# Fitting an antibody to a basic, helical face of ribosomal protein bL12

This site asks a binder to handle two kinds of chemistry at once. On large ribosomal subunit protein bL12 from Solidesulfovibrio magneticus, aliphatic side chains lie among lysines and an arginine, beside a glycine-rich loop. Covering the nonpolar surface also means partly desolvating those charges.

Target sequence: MSEITKEQVVDFIANMTVLELSQFIKELEEKFGVSAAAPAMGMMMAAPAAGEAAPAEEEKTEFDVILTNAGGNKIAVIKVVRALTGLGLKEAKAKVDELPSSIKEAVSKAEAEDAKKQLEESGATCEIK

Starting antibody Fv: VH: QVQLVQSGAEVKKPGASVKVSCKAFGYTFTDYDIHWVRQAPGQGLEWVGWIVIFAGLARYAQKFQGRVTMTRDTSISTAYMELSRLRSDDTAVYYCARDDYENPDILDSWGQGTMVTVSS VL: DIQMTQSPSSVSASVGDRVTIACQASQYIDDELNWYQQRPGKAPQLLIYAASNLQSGVPSRFSGSGSGTDFTLTINSLQPEDFATYYCQQGKGASLTFGGGTKLEIK

Backbone model:
């Protein structure tokens, strides 16, 4: 019986698909009685069995404003998009024509809400994500 | 007949502020936007910024960011440009101009201009 | 910002001459180029929009051509009222920018 080298194991793992590797990790976890998973998701799913203790969600500090519908007046929406973003005319038209599109990225909640308000006043529909 | 009528000439000292008005006639003021463009004596045209009239939302050239404010009063069809902390190199004629309805980069009607002189 | 370079900075010509003014953008602007005429002591007036379209009321002796980065304004058979300064202006960028102007003077 020949010994399996570390390099052979590394090569075996390197040739696995992402799905195969996931299953292999699961098998190892069961065999050794350990977990390789990040603990954050498990803690957020804390059991409500005896109580009402749901973990508090961390508040987001950065938001995206996504334009989802231009409404009935594309010219008005394009003008607001240009003013909010500093894009040129053709780029702003593309944002309004190719929906959904991002108008603001990684901005404060206040900035996102202001942008959403301005866009909705022009007749558009948008989401903050 | 589309017409933009601006306020009269101003003489200011360095460090002061000036507010120029631009009254619109002959069209639905809220359907169009207003740009501000200046011209120093003997020099070319320089874009200062624009305001989306129906929204009151403005954007400024980087050079003027922090010193200029553009506003409007839709009840009297009037746009305003205020420039603060004036310097001698702000001496210029300041124009308001209306964009085209469908193409906001095309300046199809211009006011008569307002001379702002900054001197000690 | 997109820089606009006009040439020549001035030109002397006679009534009846043909004059060509060039405008070059620092980057591609499609056809988003406008031309303005400014007579001494007056506000600018739109002549040509989107590179080649005459504004209403502009005489047919004016024409514009070009796309991309290189544009021209041509004035055929100059008239006395055509002696003015001409500016190009790009509309593609976040900020509008103007060329330095071309002063057309009577010879």
């Amino acid at each position: 019986m020949s010994e399996i080298t570390k390099e052979q194991v590394v090569d075996f793992i390197a040739n696995m698909t992402v799905l195969e590797l996931s299953q292999f990790i699961k098998e190892l976890e069961e065999k050794f009685g350990v977990s390789a998973a990040a603990p954050a998701m498990g803690m957020m799913m804390a059991a409500p069995a005896a109580g009402e203790a749901a973990p508090a969600e961390e508040e987001k500090t950065e938001f995206d404003v996504i334009l989802t519908n231009a409404g009935g007046n594309k010219i008005a929406v394009i003008k607001v998009v240009r003013a909010l973003t500093g894009l040129g005319l053709k780029e702003a038209k593309a944002k309004v024509d190719e929906l959904p599109s991002s108008i603001k990225e990684a901005v404060s909640k206040a900035e996102a809400e202001d942008a959403k308000k301005q866009l909705e006043e022009s007749g558009a529909t948008c989401e903050i994500k | 007949q589309v017409q933009l009528v601006q306020s009269g000439a101003e003489v200011k000292k360095p460090g002061a502020s000036v507010k120029v008005s631009c009254k619109a006639f002959g069209y639905t003021f809220t359907d169009y936007d207003i740009h501000w463009v200046r011209q120093a004596p003997g020099q070319g045209l320089e874009w200062v910024g624009w305001i989306v009239i129906f929204a009151g939302l403005a954007r400024y050239a980087q050079k003027f960011q922090g010193r200029v404010t553009m506003t409007r009063d839709t009840s009297i069809s009037t746009a305003y440009m205020e420039l603060s902390r004036l310097r001698s190199d702000d001496t210029a004629v300041y124009y308001c101009a209306r964009d085209d309805y469908e193409n906001p980069d095309i300046l199809d009607s211009w006011g008569q201009g307002t001379m702002v002189t900054v001197s000690s | 910002d997109i820089q606009m370079t006009q040439s020549p900075s001035s030109v002397s010509a006679s009534v009846g001459d043909r004059v060509t003014i060039a405008c070059q953008a620092s980057q591609y602007i499609d056809d988003e180029l406008n031309w303005y005429q400014q007579r001494p002591g007056k506000a600018p007036q739109l002549l040509i929009y989107a590179a080649s379209n005459l504004q209403s009321g502009v005489p047919s002796r004016f024409s514009g051509s070009g796309s991309g980065t290189d544009f021209t304004l041509t004035i055929n058979s100059l008239q006395p009222e055509d002696f003015a300064t001409y500016y190009c202006q790009q509309g593609k960028g976040a900020s509008l920018t103007f060329g330095g102007g071309t002063k057309l003077e009577i010879k």

H: and L: mark the antibody's heavy and light chains, and unprefixed residues are the target's. Numbering is sequential along each chain. All structures and binding outcomes here are computed, not measured. Each candidate is built on and compared with the reference, the best design so far, and its changes are dropped unless it becomes the new reference.

## 1. H:Trp50Met, H:Asp105Trp, L:Lys92Gln, L:Gly93Thr

H:Trp50 rests on Arg82 and Ala83, H:Asp105 pairs with Arg82, L:Lys92 pairs with Glu91, and L:Gly93 grazes the site. Together, these changes in the binding region are predicted to disfavor binding.

H:Trp105 lies against Arg82, Leu87 and Gly88, but H:Met50 finds no lasting partner. Both salt bridges go, as does that of H:Asp33 to Lys79, probably outweighing new backbone hydrogen bonds to the target loop.

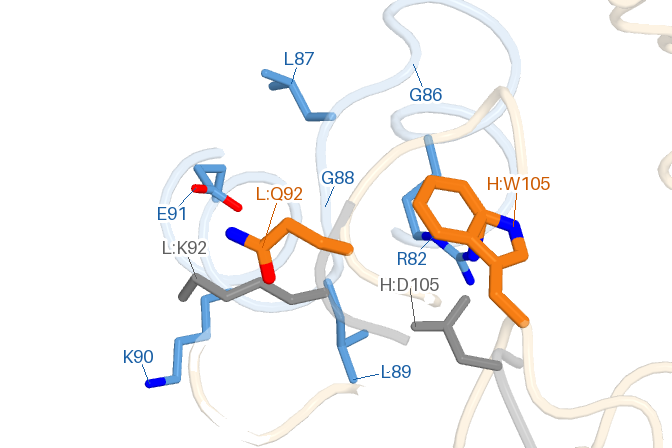
H:Asp105Trp and L:Lys92Gln near Arg82, Gly88 and Glu91, with old side chains gray, new ones orange and target residues blue. The close-ups each come from a single predicted structure, whose polar contacts are dashed; the description keeps to bonds found in a majority of the models.

## 2. H:Asp33Asn, H:Pro104Asp

H:Asp33 forms a salt bridge with Lys79, and H:Pro104 touches Leu89. Binding-wise, the variant is predicted to be essentially unchanged.

H:Asn33 nearly lets go of Lys79, while H:Asp104 bridges both Lys79 and Arg82. One carboxylate plausibly compensates for the other.

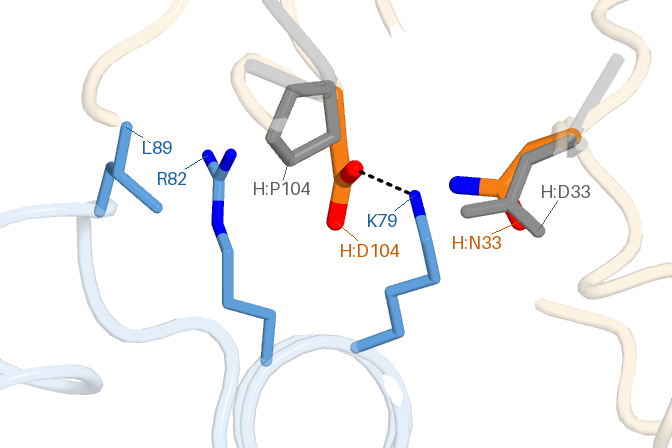
H:Pro104Asp and H:Asp33Asn with Lys79, Arg82 and Leu89.

## 3. H:Val52Trp, H:Phe54Val, H:Arg59Thr, H:Glu102Leu

H:Val52 touches Lys79, and H:Phe54 covers Ala76, Val80 and Ser122. H:Arg59 hydrogen-bonds to the Ala83 backbone, and H:Glu102 meets Ile75. The variant's predicted affinity sinks far below the reference.

No reliable binding mode emerges. Redistributing bulk across CDR-H2 may spoil its fit to the helix.

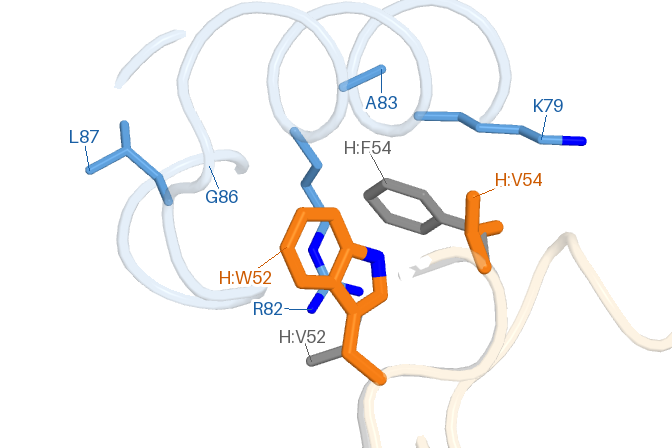
H:Val52Trp and H:Phe54Val with Lys79, Arg82 and Ala83, the old binder overlaid on the new pose.

## 4. H:Asp33Asn, L:Lys92Glu

The outgoing residues form salt bridges with Lys79 and Glu91, respectively. In the model, this pair of changes disfavors binding.

Both bridges disappear, L:Glu92 sits near the like-charged Glu91, and H:Asp105 loses its bridge to Arg82. A new pairing of L:Asp31 with Lys90 apparently cannot cover the cost.

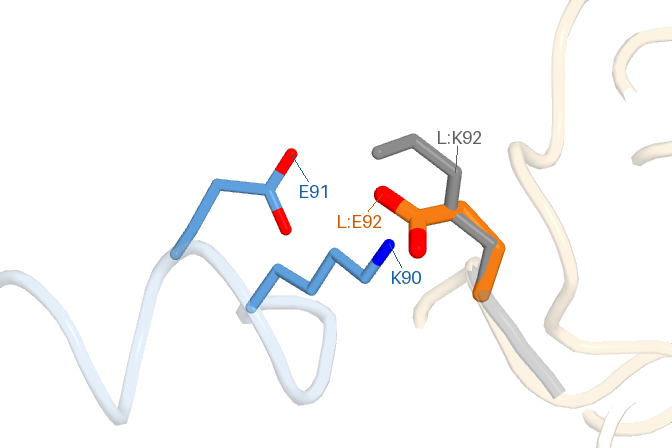
L:Lys92Glu with Lys90 and Glu91, the old binder overlaid on the new pose.

## 5. L:Glu32Asp, L:Lys92Tyr

L:Glu32 pairs with Lys90, and L:Lys92 with Glu91. The variant's computed binding is impaired.

L:Tyr92 hydrogen-bonds to Glu91 and the Gly88 backbone, but L:Asp32 has no stable contact, and H:Phe54 leaves Val80 and Ser122. New heavy-chain contacts with Gln23, Glu27 and Glu30 suggest that the whole pose shifts.

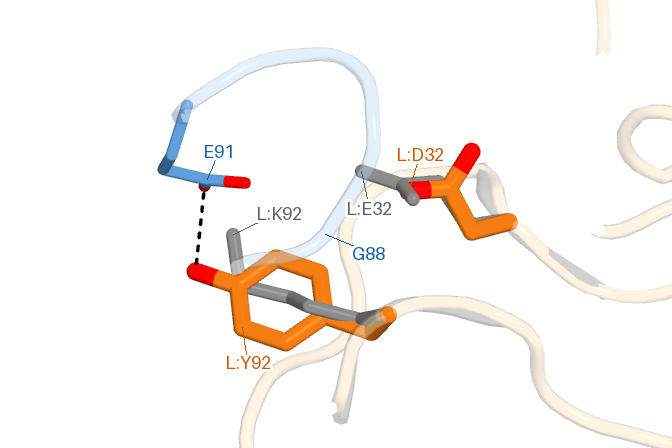
L:Lys92Tyr and L:Glu32Asp with Gly88 and Glu91, the old binder overlaid on the new pose.

## 6. H:Leu57Tyr, L:Lys92His, L:Ala94Tyr, L:Leu96Glu

H:Leu57 covers Ala83 and Leu84, L:Lys92 bridges Glu91, L:Ala94 sits against Gly86, and L:Leu96 grazes Arg82. Predicted affinity falls far below the reference.

The complex is too uncertain to interpret, although two added tyrosines could crowd the interface.

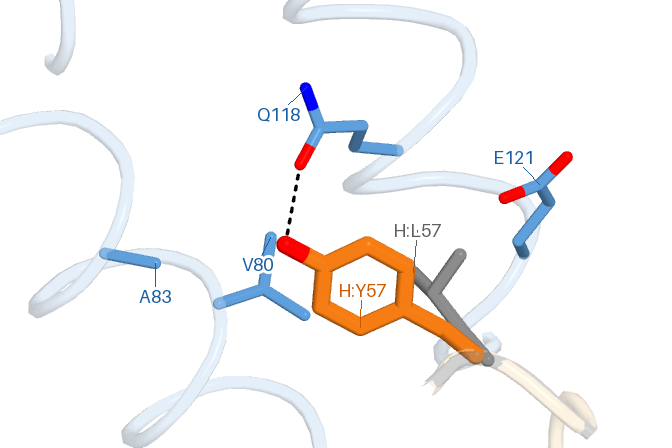
H:Leu57Tyr with Val80, Ala83 and Gln118, the old binder overlaid on the new pose.

## 7. H:Asp33Asn, L:Glu32Asp, L:Gly91Tyr, L:Ala94Thr

The two acids pair with Lys79 and Lys90, respectively; L:Gly91 has no regular partner, and L:Ala94 touches Gly86. These changes are expected to disfavor binding.

The antibody cannot be placed with confidence, so contacts offer no explanation.

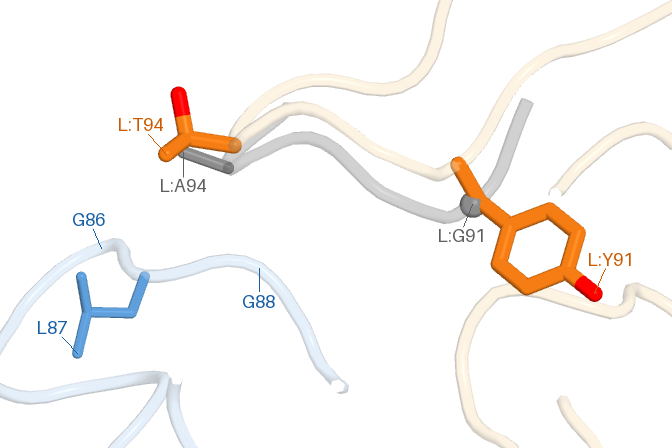
L:Ala94Thr and L:Gly91Tyr with Gly86, Leu87 and Gly88.

## 8. H:Leu57Ile, H:Glu102Tyr

H:Leu57 lies over Ala83 and Leu84, and H:Glu102 against Ile75. Binding-wise, the modelled variant is impaired.

Both replacements keep those partners, and H:Ile57 adds Gln118. However, H:Phe54 leaves Ala76 and the bridge from H:Asp105 to Arg82 breaks, so the cost may be indirect.

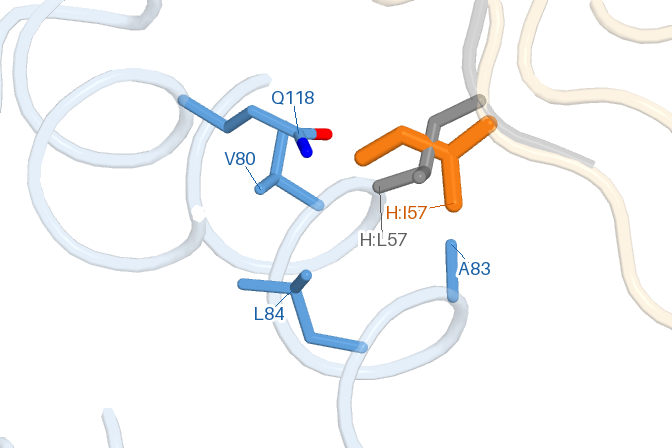
H:Leu57Ile among Val80, Ala83, Leu84 and Gln118.

## 9. H:Leu57Met, H:Arg59His

H:Leu57 contacts Ala83 and Leu84, while H:Arg59 touches Gly86 and bonds to the Ala83 backbone. The variant's expected affinity drops far below the reference.

No trustworthy pose results. Histidine may be too short to reach that backbone, but its effect cannot be separated from the methionine's.

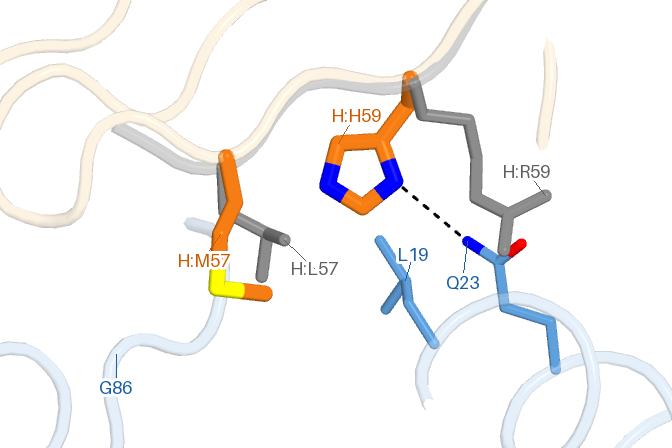
H:Arg59His and H:Leu57Met with Leu19, Gln23 and Gly86, the old binder overlaid on the new pose.

## 10. H:Pro104Asp, L:Lys92Glu

H:Pro104 leans on Leu89, and L:Lys92 pairs with Glu91. The changes are predicted to favor binding, and this candidate becomes the reference.

H:Asp104 forms a salt bridge with Lys93, while L:Glu92 lies along Lys90 and makes a main-chain hydrogen bond with Leu89. Extra negative charge plausibly suits this basic face. Neither change brought a gain when paired with H:Asp33Asn, so context seems to matter.

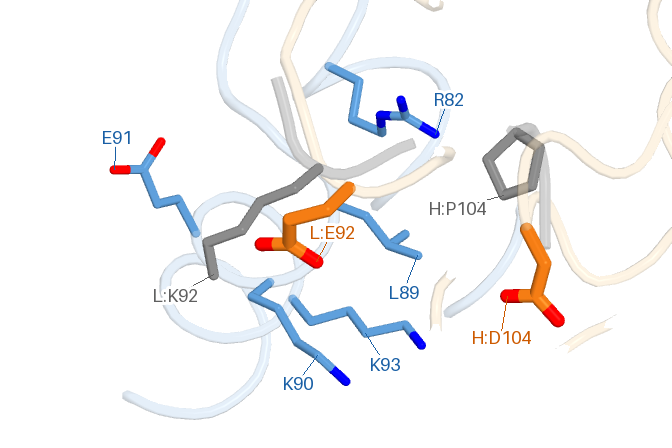
L:Lys92Glu and H:Pro104Asp with Leu89, Lys90 and Lys93.

## 11. H:Asp33Asn, H:Leu57Ile

H:Asp33 bridges Lys79, and H:Leu57 now touches Ala83, Leu84 and Gln118. Predicted binding is impaired in this variant.

H:Ile57 adds Val80, and H:Asp99 takes over the pairing with Lys79. The cost may lie in losing the H:Asp105 bridge to Arg82 and the L:Glu92 bond to Leu89.

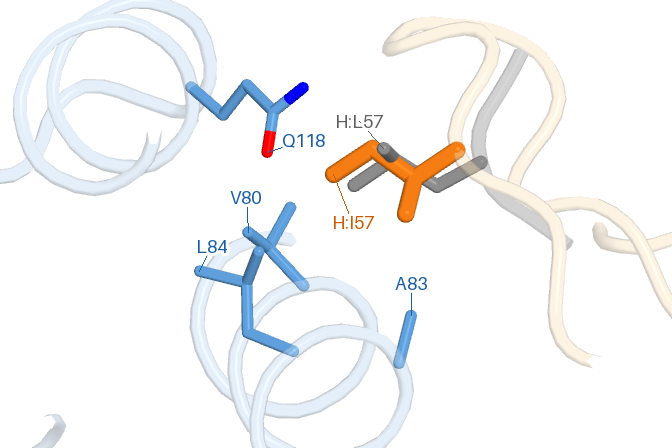
H:Leu57Ile beside Val80, Ala83, Leu84 and Gln118.

## 12. H:Asp31Arg, H:Tyr32His

H:Asp31 hydrogen-bonds through its backbone to Lys79, which H:Tyr32 only brushes. Computed affinity stays about level with the reference.

Neither replacement holds a contact. H:Asp99 gains a bridge to Lys79 as H:Asp105 loses one to Arg82, which suggests that the acids can trade interactions at little cost.

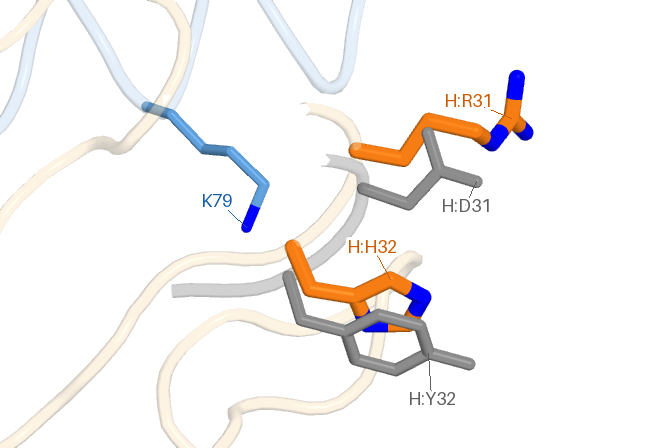
H:Asp31Arg and H:Tyr32His with Lys79.

## 13. H:Asp31Arg, H:Asp33Asn, L:Glu32Asp, L:Gly91Met

Both heavy-chain aspartates engage Lys79. L:Glu32 now only skims Leu89, and L:Gly91 skims Arg82 and Leu89. The four changes slightly favor binding in the model and pass into the reference.

L:Asp32 bridges Lys90, and the H:Tyr101 backbone bonds to Lys79 as H:Arg31 and H:Asn33 all but release it. L:Met91 has no persistent contact. The Lys90 bridge may help, though no change is tested alone.

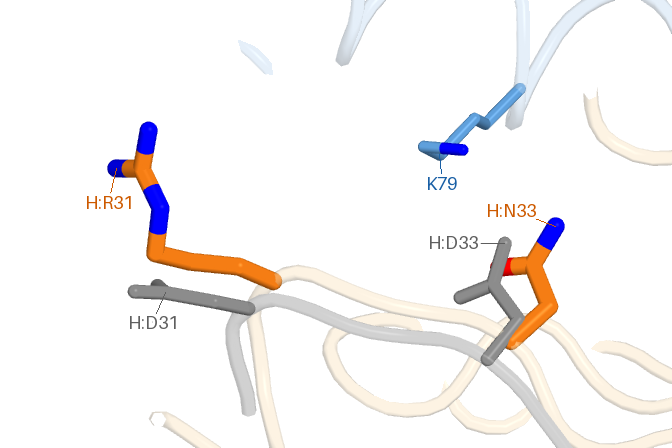
H:Asp33Asn and H:Asp31Arg with Lys79.

## 14. H:Leu57Ile, H:Tyr101Glu, L:Asp32Asn, L:Ala94Ser

H:Leu57 covers Ala83, Leu84 and Gln118, and H:Tyr101 lies on Ile75 and Lys79. L:Asp32 bridges Lys90, and L:Ala94 meets Gly86. The variant's predicted affinity sinks far below the reference.

H:Glu101 keeps the backbone bond to Lys79 but loses the ring's packing, and neutral L:Asn32 cannot form a salt bridge. These losses probably outweigh a new hydrogen bond from L:Ser94 to Gly86, while H:Ile57 trades Leu84 for Val80.

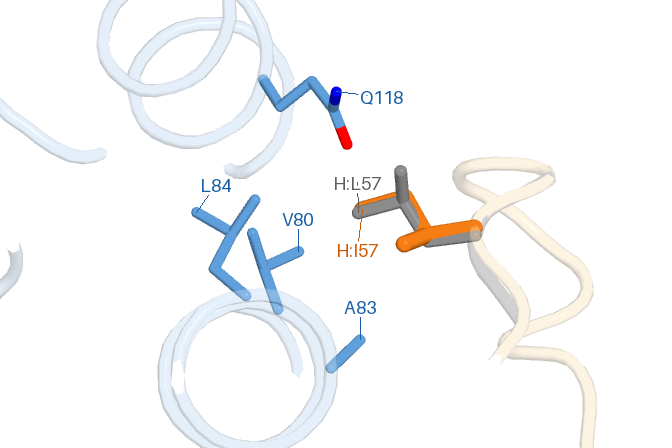
H:Leu57Ile with Val80, Ala83, Leu84 and Gln118.

## 15. H:Ile53Val, H:Gly56Asn

Neither original residue has a stable target contact. These CDR-H2 changes have a neutral influence on predicted binding.

The replacements also stay off the target, which may explain the indifference. Elsewhere, H:Tyr101 loses its packing against Lys79, and H:Lys63 and H:Phe64 reach Glu3, without evident net effect.

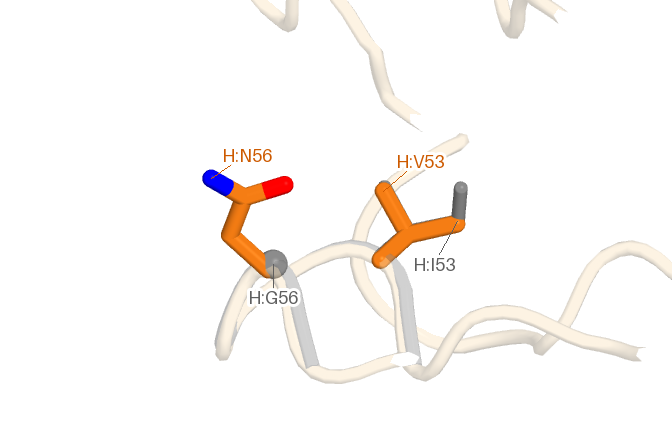
H:Ile53Val and H:Gly56Asn, the old binder overlaid on the new pose, with no target residue close enough to draw.

## 16. H:Ala55His, H:Glu102Leu, L:Asp31Ala, L:Glu92Asp

H:Ala55 grazes Val80 and Gln118, H:Glu102 rests on Ile75, and both light-chain acids brush Lys90. Binding-wise, the variant is predicted to be severely impaired.

H:His55 hydrogen-bonds to Gln118, Glu121 and Ser122, and L:Asp92 bonds to the Leu89 backbone. Yet H:Phe54 leaves Ala76 and Val80, and H:Val52 leaves Lys79. The new polar contacts seem a poor exchange for that nonpolar packing.

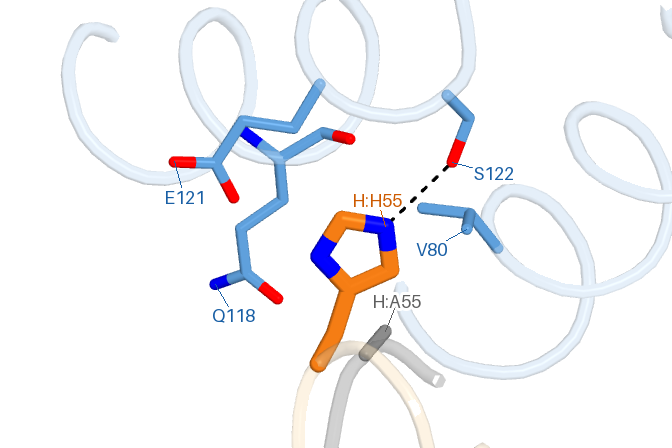
H:Ala55His with Val80, Gln118, Glu121 and Ser122.

## 17. H:Leu57Ile, H:Asp100Gly

H:Leu57 sits on Ala83, Leu84 and Gln118, while H:Asp100 hardly reaches Lys79. Modelled affinity ends up far below the reference.

Both positions keep their contacts, but H:Val52 slips from Lys79 to Ala83 and H:Phe54 loses Ala76. Glycine may loosen CDR-H3, or the β-branched isoleucine may nudge CDR-H2.

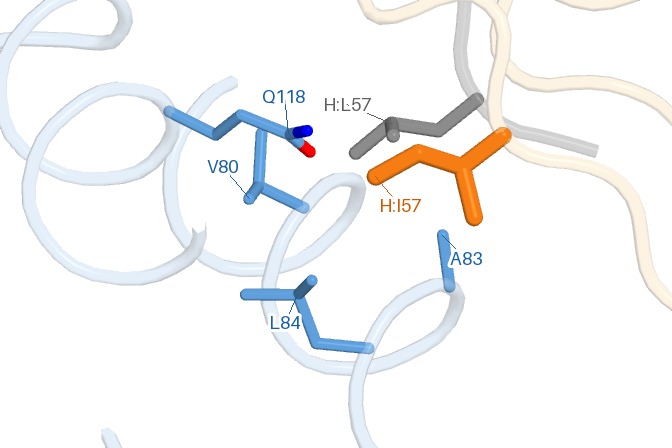
H:Leu57Ile near Val80, Ala83, Leu84 and Gln118.

## 18. H:Trp50Glu, L:Asp32Glu

H:Trp50 lies against Arg82, and L:Asp32 pairs with Lys90. The changes are computed to disfavor binding strongly.

H:Glu50 finds no stable partner, and L:Glu32 loses the bridge. H:Arg59 abandons Ala83 and Gly86 and approaches the like-charged Arg82. The indole may organize this corner in a way that an acid cannot.

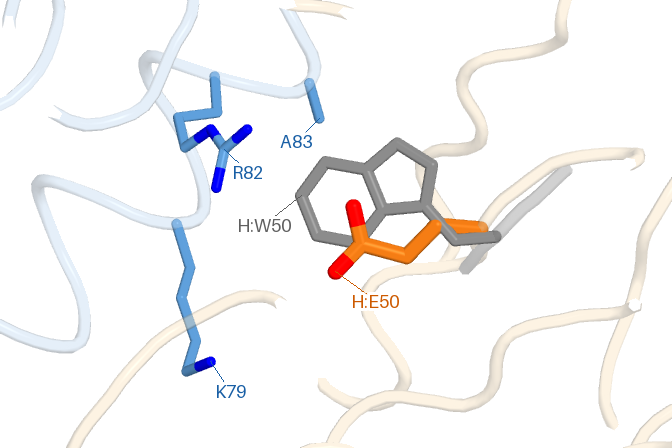
H:Trp50Glu with Lys79, Arg82 and Ala83.

## 19. H:Ile53Val, H:Asp108Val

Neither H:Ile53 in CDR-H2 nor H:Asp108 in CDR-H3 makes lasting contact with the target. The variant's predicted binding is improved, and it becomes the reference.

Neither valine engages the target, so contacts do not explain the gain. An effect on loop conformation is possible.

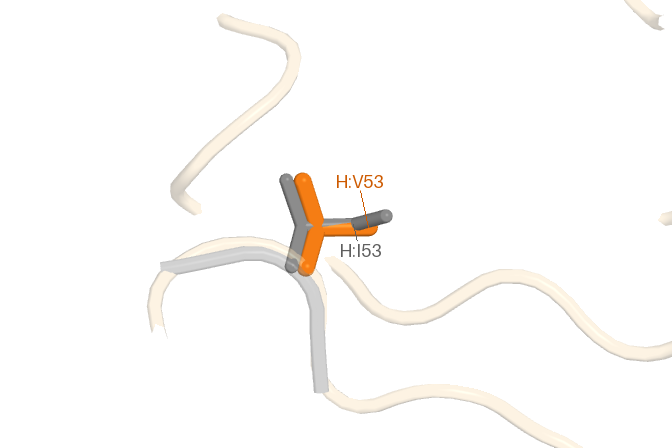
H:Ile53Val, with no target residue close enough to draw.

## The final design and what the target asks for

Candidate 19 is the best overall, with predicted binding far better than the start's. It carries H:Asp31Arg, H:Asp33Asn, H:Ile53Val, H:Pro104Asp, H:Asp108Val, L:Glu32Asp, L:Gly91Met and L:Lys92Glu, and its interface is modelled with confidence.

Final sequence: VH: QVQLVQSGAEVKKPGASVKVSCKAFGYTFTRYNIHWVRQAPGQGLEWVGWIVVFAGLARYAQKFQGRVTMTRDTSISTAYMELSRLRSDDTAVYYCARDDYENDDILVSWGQGTMVTVSS VL: DIQMTQSPSSVSASVGDRVTIACQASQYIDDDLNWYQQRPGKAPQLLIYAASNLQSGVPSRFSGSGSGTDFTLTINSLQPEDFATYYCQQMEGASLTFGGGTKLEIK

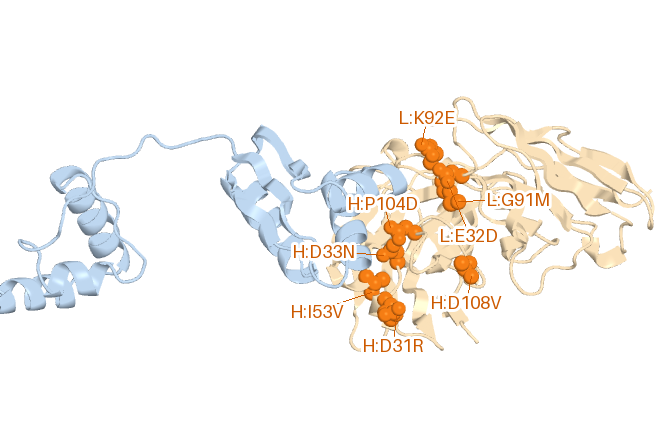
The final complex, with the target pale blue, the binder pale orange and side chains that differ from the start as orange spheres.

The predictions favor well-placed carboxylates opposite the target's basic residues: H:Asp104 at Lys79 and Arg82, H:Asp105 at Arg82, and L:Asp30 and L:Asp32 at Lys90. The acids at H:31 and H:33 appear dispensable when CDR-H3 engages Lys79.

They also favor aromatic and aliphatic cover for the helical surface: H:Trp50 on Arg82, H:Val52 on Lys79, H:Phe54 on Ala76 and Val80, H:Leu57 on Ala83 and Leu84, and H:Tyr101 on Ile75 and Lys79. H:Glu102 adds packing on Ile75, and the long H:Arg59 side chain reaches the Ala83 backbone.

They argue against trading those rings for acids, or gaining peripheral hydrogen bonds at the expense of CDR-H2 packing. Every candidate that replaces H:Trp50, H:Leu57, H:Arg59, H:Glu102 or L:Ala94 is predicted to bind worse, even with a swap as mild as leucine to isoleucine. Those changes always come with others, so the individual blame remains uncertain.